The nanobody in this study covers a mixed surface on RelE, an addiction module toxin from Bacillota. The site takes in a loop at the start of the chain, a short strand and parts of the neighbouring helices, with hydrophobic side chains lying among several arginines. All structures here are computed, and each outcome reflects a prediction about the interface rather than a measured affinity.

Target sequence: MSEVLPPNVWFFPDARADLGRLDRSQRVLVLRAIVKIARAPDQVGKPLGHLAGLNLAGFRSVYVDRKRIRIVWKVAETGVVQVAVIAAVAEREGLVVYRTAAQRREAIDAWIQKRIESSG

Starting nanobody: QVQLVESGGGLVQAGGSLTLSCVASGRTFSIILMGWFRQAPGKEREFVAAIASIFDITNYADSVKGRFTISRDDAKNTVYLQMNSLKPEETAVYYCAADEGAINARTASYLEYWGQGTQVTVSS

Predicted structure:
Amino acid sequence: MSEVLPPNVWFFPDARADLGRLDRSQRVLVLRAIVKIARAPDQVGKPLGHLAGLNLAGFRSVYVDRKRIRIVWKVAETGVVQVAVIAAVAEREGLVVYRTAAQRREAIDAWIQKRIESSG
Amino acid sequence: QVQLVESGGGLVQAGGSLTLSCVASGRTFSIILMGWFRQAPGKEREFVAAIASIFDITNYADSVKGRFTISRDDAKNTVYLQMNSLKPEETAVYYCAADEGAINARTASYLEYWGQGTQVTVSS
Repeated sequence: MSEVLPPNVWFFPDARADLGRLDRSQRVLVLRAIVKIARAPDQVGKPLGHLAGLNLAGFRSVYVDRKRIRIVWKVAETGVVQVAVIAAVAEREGLVVYRTAAQRREAIDAWIQKRIESSG
Repeated sequence: QVQLVESGGGLVQAGGSLTLSCVASGRTFSIILMGWFRQAPGKEREFVAAIASIFDITNYADSVKGRFTISRDDAKNTVYLQMNSLKPEETAVYYCAADEGAINARTASYLEYWGQGTQVTVSS
């Protein structure tokens, strides 16, 4: 592939499984969106807050594939660069992806902290 | 958590070929990036090749493109580096590396797991 993978993207382990539920063409569109997200992780997409009883503060989202797929990520500050930590990816079905990201929040935060400490 | 063991290194004449293997063990289900680095005496460790299984994308250092091929056997948790047309300057210790979250192996400081290395010596 001629496309350069961004160095400032991490996939939370459960988000890897999310990609497995998409077909190959959908995964390509997700990758293209991730490349754009990585250029400005704190500026791309829409910031999320408290939504329908879900705590999504600190997360951001974009749509891809003509709004059929939503990507949710969190910005992590490593002291050197901003990292887009992919939290959830799913076909649009109500609030499912948002509920998933909110459910993963504590695990994602702990995982990010551990990675930052290990790299430092 | 995860251990990486390299094998396949050795002595080869310039122009020859070697295949390196890296077997991952432990909690390998979480690994999304595996790759190879090398370090010659007195030099900094440099990137050689990596495979990001999450997107099935391979990347190579410019110096090895067309001569080296990285591949993966998911069933065996093993990554291979086929090295063809080897040059004396490729004499180095070759290290396997892996990561749970990153998709780019551009810098060694971000990868969580490392093997012990295997020596490759290319004689002229």

Residues are numbered sequentially along each chain, not by an antibody scheme. Mutations are always in the binder, and each design is built on and compared with the current lead, initially the starting nanobody.

## Design 1: position 111

The mutation is L to Y at position 111, in CDR3, where the leucine has no consistent contact with the target. Should it be made, recognition of the target is predicted to deteriorate sharply. The variant cannot be placed reliably on the target. No direct contact explains this, though the larger ring may disturb the shape of CDR3.

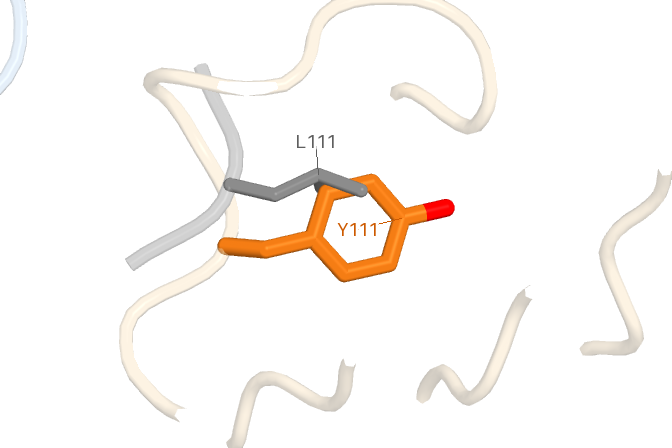
L to Y at position 111, with the old side chain gray and the new one orange; target residues, blue in these close-ups, are too distant to appear. These views use one predicted model apiece and draw its polar contacts as dashes; the text follows the consensus of the predictions, so the two can differ.

## Design 2: position 104

The binder's N104, in CDR3, hydrogen-bonds to the backbone of target L5 and rests against L5, P6 and P7. Carrying N to P at position 104, the binder forms a predicted interaction far weaker than that of the current lead. No dependable binding arrangement emerges. Proline cannot donate a hydrogen bond and restricts the backbone, and either property could spoil the fit to the target's first loop.

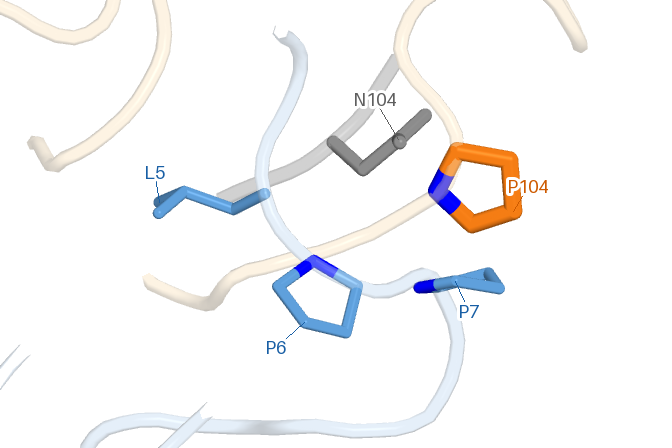
N to P at position 104, beside target L5, P6 and P7.

## Design 3: positions 29 and 102

This design combines F to L at position 29 with A to P at position 102. In CDR1, F29 makes a backbone hydrogen bond with target R16, while A102 in CDR3 only grazes target V9, W10 and R115. In this variant, predicted recognition is much poorer than in the current lead, and its placement is uncertain. Proline might distort CDR3 where it meets the target's strand, but the two mutations cannot be judged separately.

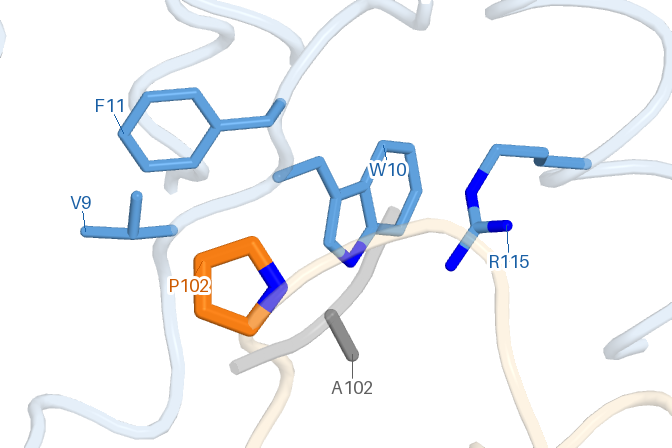
A to P at position 102, laid onto the earlier design's pose near target V9, W10, F11 and R115.

## Design 4: position 55

In CDR2, F55 lies against target F11, L19 and L31. The variant with F to S at position 55, assessed against the target, shows a large loss in predicted affinity. It finds no convincing position on RelE. A small polar serine probably leaves bare the hydrophobic patch that the ring covered.

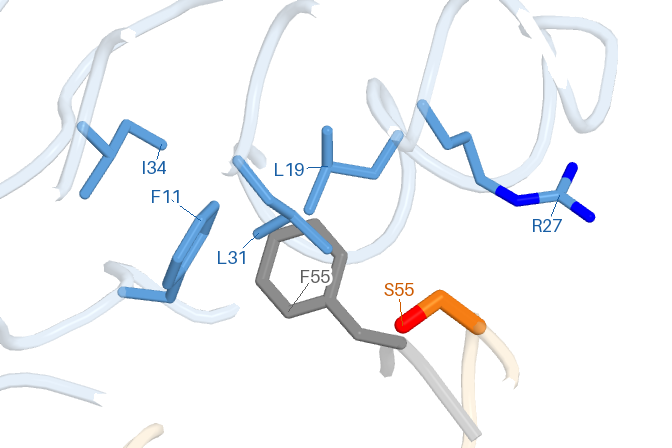
F to S at position 55, among target F11, L19, R27, L31 and I34.

## Design 5: position 107

The binder's T107, in CDR3, makes no lasting contact with the target. Should T to K at position 107 be made, recognition is expected to improve, and this design becomes the current lead.

The lysine makes no lasting contact either. Elsewhere, binder I32 now meets target F11, binder D56 forms a salt bridge with target R24, and binder E100 hydrogen-bonds to target W111. The benefit appears indirect, perhaps a small shift in how the loops sit.

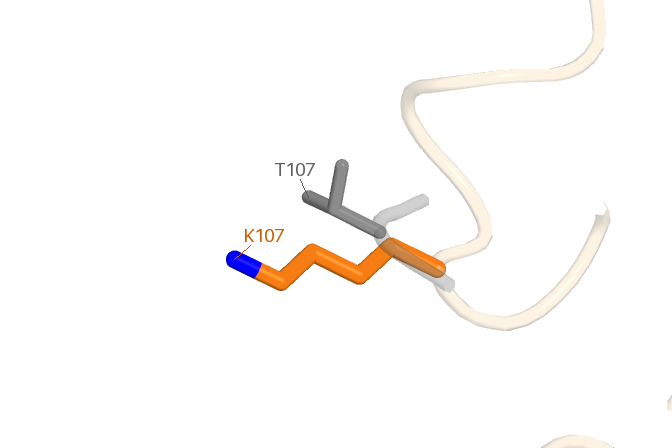
T to K at position 107, with no target residue near enough to draw.

## Design 6: position 57

In the current lead, I57 of CDR2 touches target E3, L5 and L31. Carrying I to T at position 57, the binder is predicted to interact far more weakly. The complex can no longer be modelled with confidence. Threonine keeps the branched shape but brings a hydroxyl, which may be poorly accommodated beside the target's leucines.

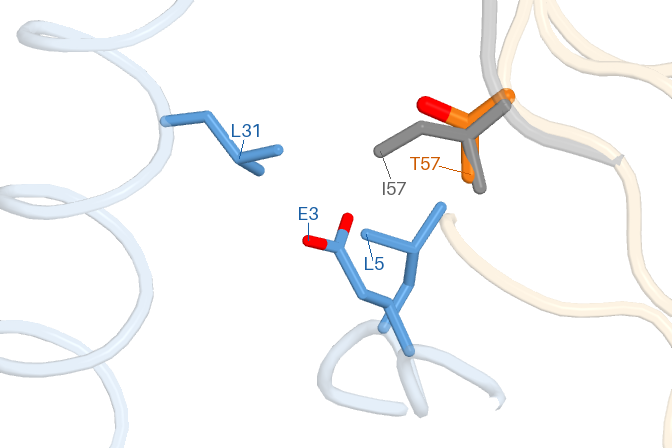
I to T at position 57, laid onto the earlier design's pose near target E3, L5 and L31.

## Design 7: positions 57 and 105

Here I to V at position 57 accompanies A to G at position 105. The isoleucine touches target E3, L5 and L31, whereas the CDR3 alanine has no regular partner. In this variant, predicted recognition is improved, and both mutations pass into the current lead.

V57 keeps only the contact with L5, and G105 stays clear of the target. Binder I54 loses its contact with target R16, and binder E100 its bond to target W111. These losses do not explain the gain, and neither mutation can be credited alone. Still, valine is about the size of threonine, which points to polarity as the problem in design 6.

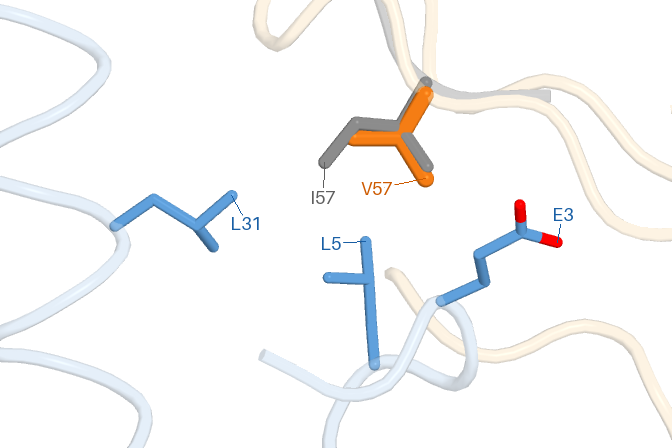
I to V at position 57, beside target E3, L5 and L31.

## Design 8: position 32

The binder's I32, in CDR1, sits against target F11 and R16. The variant with I to M at position 32 shows a gain in computed affinity and takes over as the current lead. Methionine touches the same residues. Its flexible, unbranched side chain may fit more closely against the aromatic ring and the arginine's hydrocarbon stem.

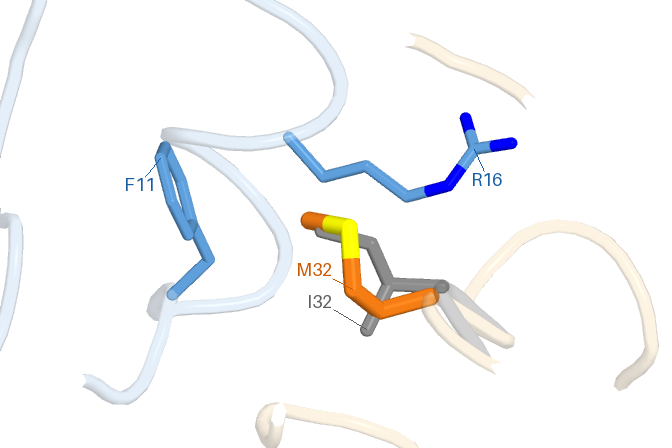
I to M at position 32, beside target F11 and R16.

## Design 9: positions 52 and 99

The mutations are A to V at position 52 and D to E at position 99. Binder A52, in CDR2, brushes target L5, and D99, in CDR3, forms a salt bridge with target R115. Should both be made, predicted recognition continues essentially unaltered, so the current lead stays.

V52 is still only just in contact with L5, E99 retains the salt bridge, and binder I54 regains target R16. The bridge seems to tolerate a longer acid.

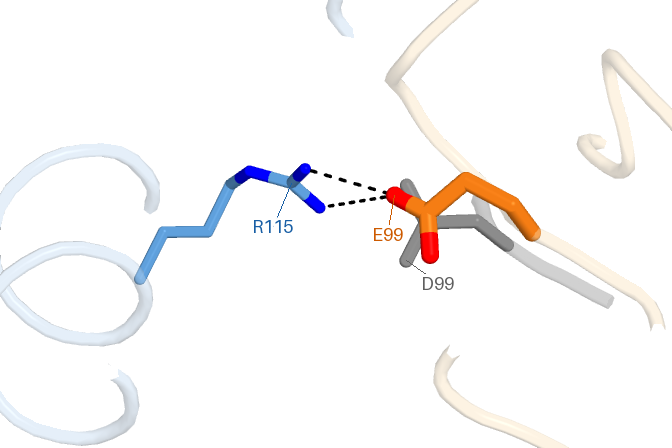
D to E at position 99, beside target R115.

## Design 10: position 106

In CDR3, R106 leans against target V4. Carrying R to I at position 106, the binder forms a modelled interaction much weaker than that of the current lead. The isoleucine makes no sustained contact. Although hydrophobic, it may be too short to reach the valine as arginine's long side chain does.

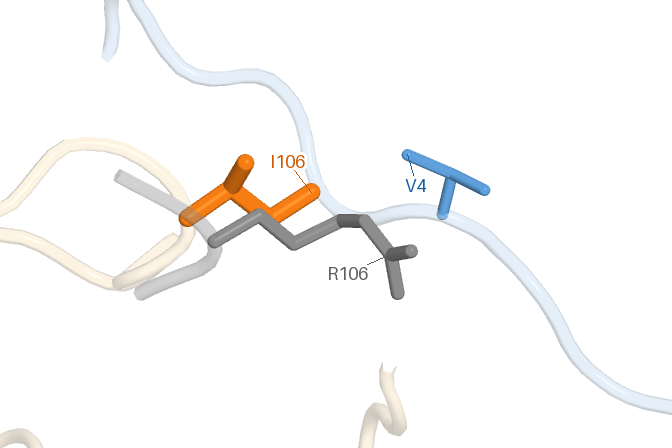
R to I at position 106, near target V4.

## Design 11: position 56

The binder's D56, in CDR2, forms a salt bridge with target R24. In the variant with D to Y at position 56, computed recognition is far poorer than in the current lead. No trustworthy placement results. Tyrosine removes the negative charge and adds bulk, either of which could account for the loss.

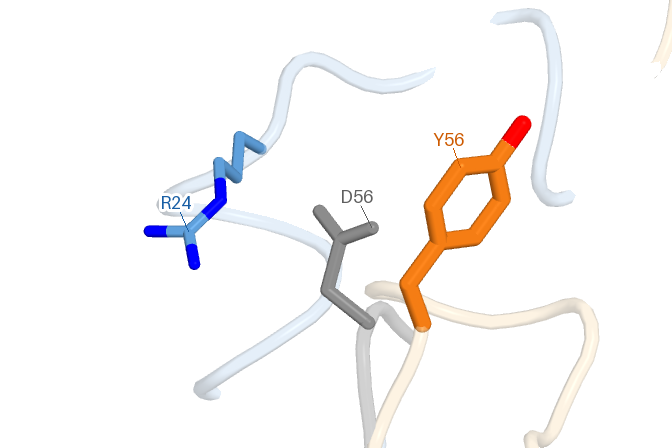
D to Y at position 56, laid onto the earlier design's pose near target R24.

## Design 12: positions 31 and 55

This design pairs I to W at position 31 with F to W at position 55. In CDR1, I31 makes a backbone hydrogen bond with target R16, while F55 contacts target F11, L19, R27 and L31. Assessed against the target, the variant shows a loss in predicted affinity and is set aside.

W31 lies against R16 and G20, without the former hydrogen bond. W55 keeps the phenylalanine's partners, reaches target L5 and hydrogen-bonds to the backbone of R27. Binder E100 gains a backbone hydrogen bond with R16, but binder M32 loses both F11 and R16. The bulky rings may crowd out the methionine, though the cost cannot be assigned to either one. Added contacts need not make a better interface.

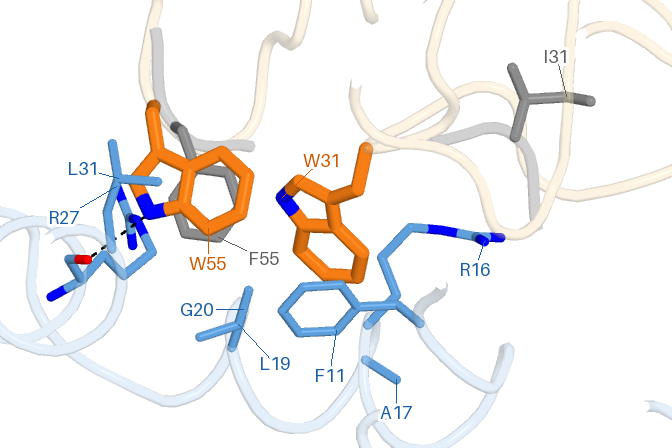
I to W at position 31 and F to W at position 55, among target F11, R16, L19, G20, R27 and L31.

## Design 13: position 53

The binder's S53, in CDR2, has no persistent target contact. Should S to A at position 53 be made, recognition is predicted to deteriorate greatly.

The alanine just reaches target R16. Its neighbour I54 gains R16 but loses both its packing and its backbone hydrogen bond with target R27, and binder R106 leaves target V4. The serine hydroxyl may help hold CDR2 in shape.

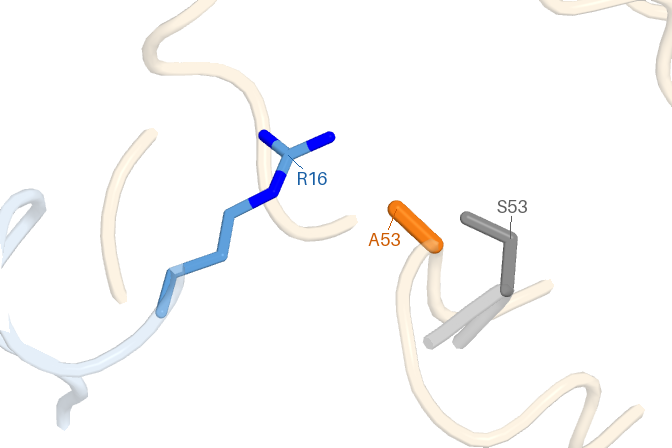
S to A at position 53, near target R16.

## Design 14: position 99

The current lead still has D99 paired with target R115. Carrying D to N at position 99, the binder is expected to interact far more weakly. Its position on the target becomes uncertain. Asparagine is nearly the same shape but neutral, and since glutamate was tolerated in design 9, charge is probably what matters here.

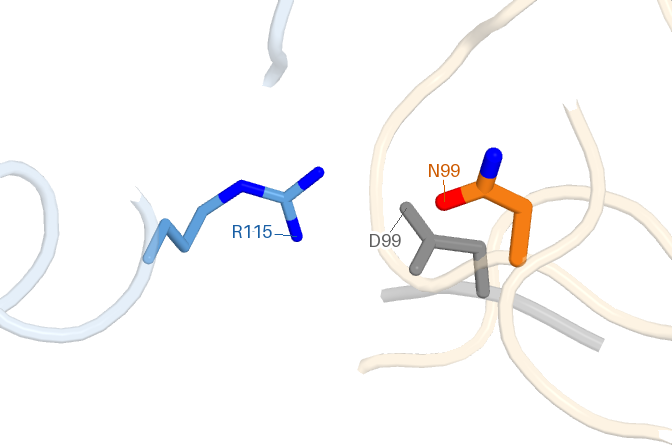
D to N at position 99, near target R115.

## Design 15: position 101

In CDR3, G101 hydrogen-bonds to target F11, backbone to backbone. In the variant with G to R at position 101, predicted recognition is much poorer than in the current lead. No reliable complex is obtained. Such a close approach probably leaves little room for a side chain, and target R115 nearby could repel a positive one.

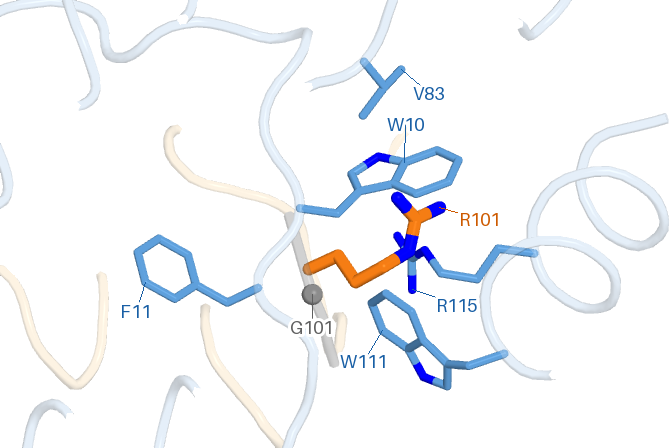
G to R at position 101, laid onto the earlier design's pose among target W10, F11, V83, W111 and R115.

## Design 16: position 54

In CDR2, I54 rests on target L19 and R27 and makes a backbone hydrogen bond with R27. The variant with I to T at position 54 shows a large loss in computed affinity.

The threonine instead touches the target's A52, outside the usual site, and binder R106 loses target V4. This suggests that the binder has shifted, perhaps because a smaller, polar residue cannot hold CDR2 against L19.

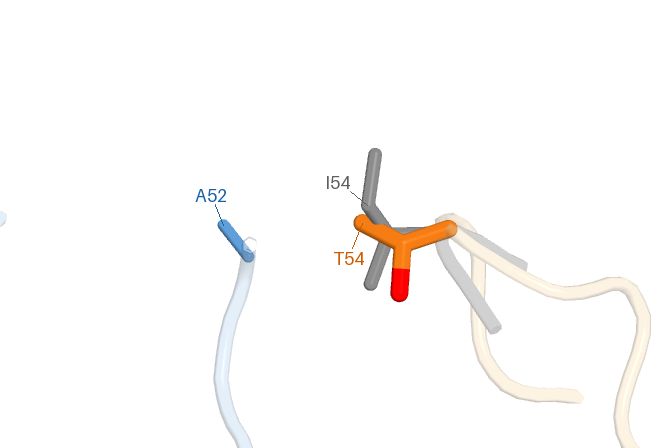
I to T at position 54, with the old binder laid onto the new pose near target A52.

## Design 17: positions 29 and 57

The mutations are F to Y at position 29 and V to A at position 57. In the current lead, F29 only skims target R16, and V57 sits against target L5. Should both be made, predicted recognition continues about unaltered, and neither is kept.

Y29 skims R16 as before, and A57 touches L5 only lightly. Unless the mutations offset each other, position 57 appears to accept a smaller side chain that stays nonpolar.

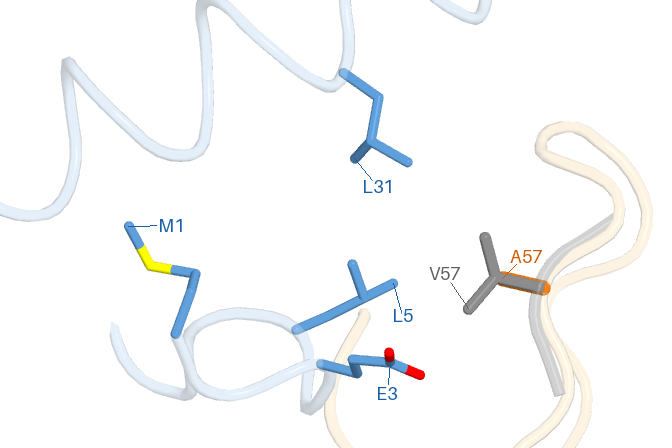
V to A at position 57, near target M1, E3, L5 and L31.

## What this target wants from a binder

The best design overall is design 8, predicted to bind far better than the starting nanobody, with a confidently modelled interface. It carries I to M at position 32, I to V at position 57, A to G at position 105 and T to K at position 107.

Final nanobody: QVQLVESGGGLVQAGGSLTLSCVASGRTFSIMLMGWFRQAPGKEREFVAAIASIFDVTNYADSVKGRFTISRDDAKNTVYLQMNSLKPEETAVYYCAADEGAINGRKASYLEYWGQGTQVTVSS

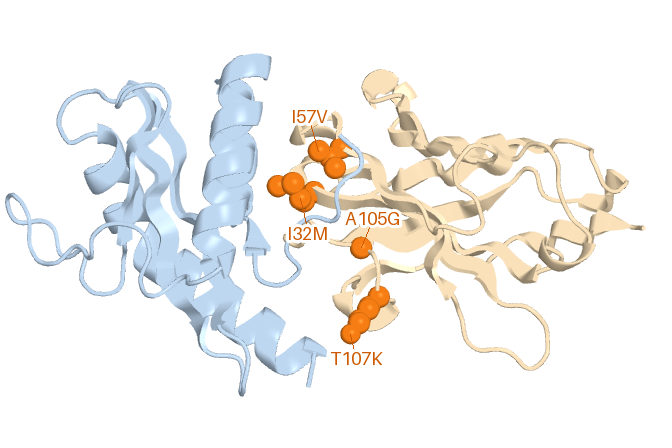
The whole final complex, with the target pale blue, the binder pale orange and the side chains that differ from the start as orange spheres.

The predictions favor hydrophobic cover for target F11, L19 and L31, supplied by binder I54 and F55, with a flexible M32 against target F11 and R16. A nonpolar residue at position 57 suits target L5. Around this core they favor acids at binder positions 56 and 99, facing target R24 and R115.

In CDR3, they favor glycine at position 101 against the target's strand, asparagine at 104 bonding to the backbone of target L5, and the long R106 reaching target V4. Binder I103 also lies across target L5, P6, V9 and F11, though it was never varied.

The changes to avoid, by these predictions, are small polar residues at positions 54, 55 and 57, loss of either acid, proline at 104, arginine at 101 and paired tryptophans at 31 and 55. Positions without steady target contact also deserve care: the models prefer lysine at 107, and favor keeping the binder's S53 and L111.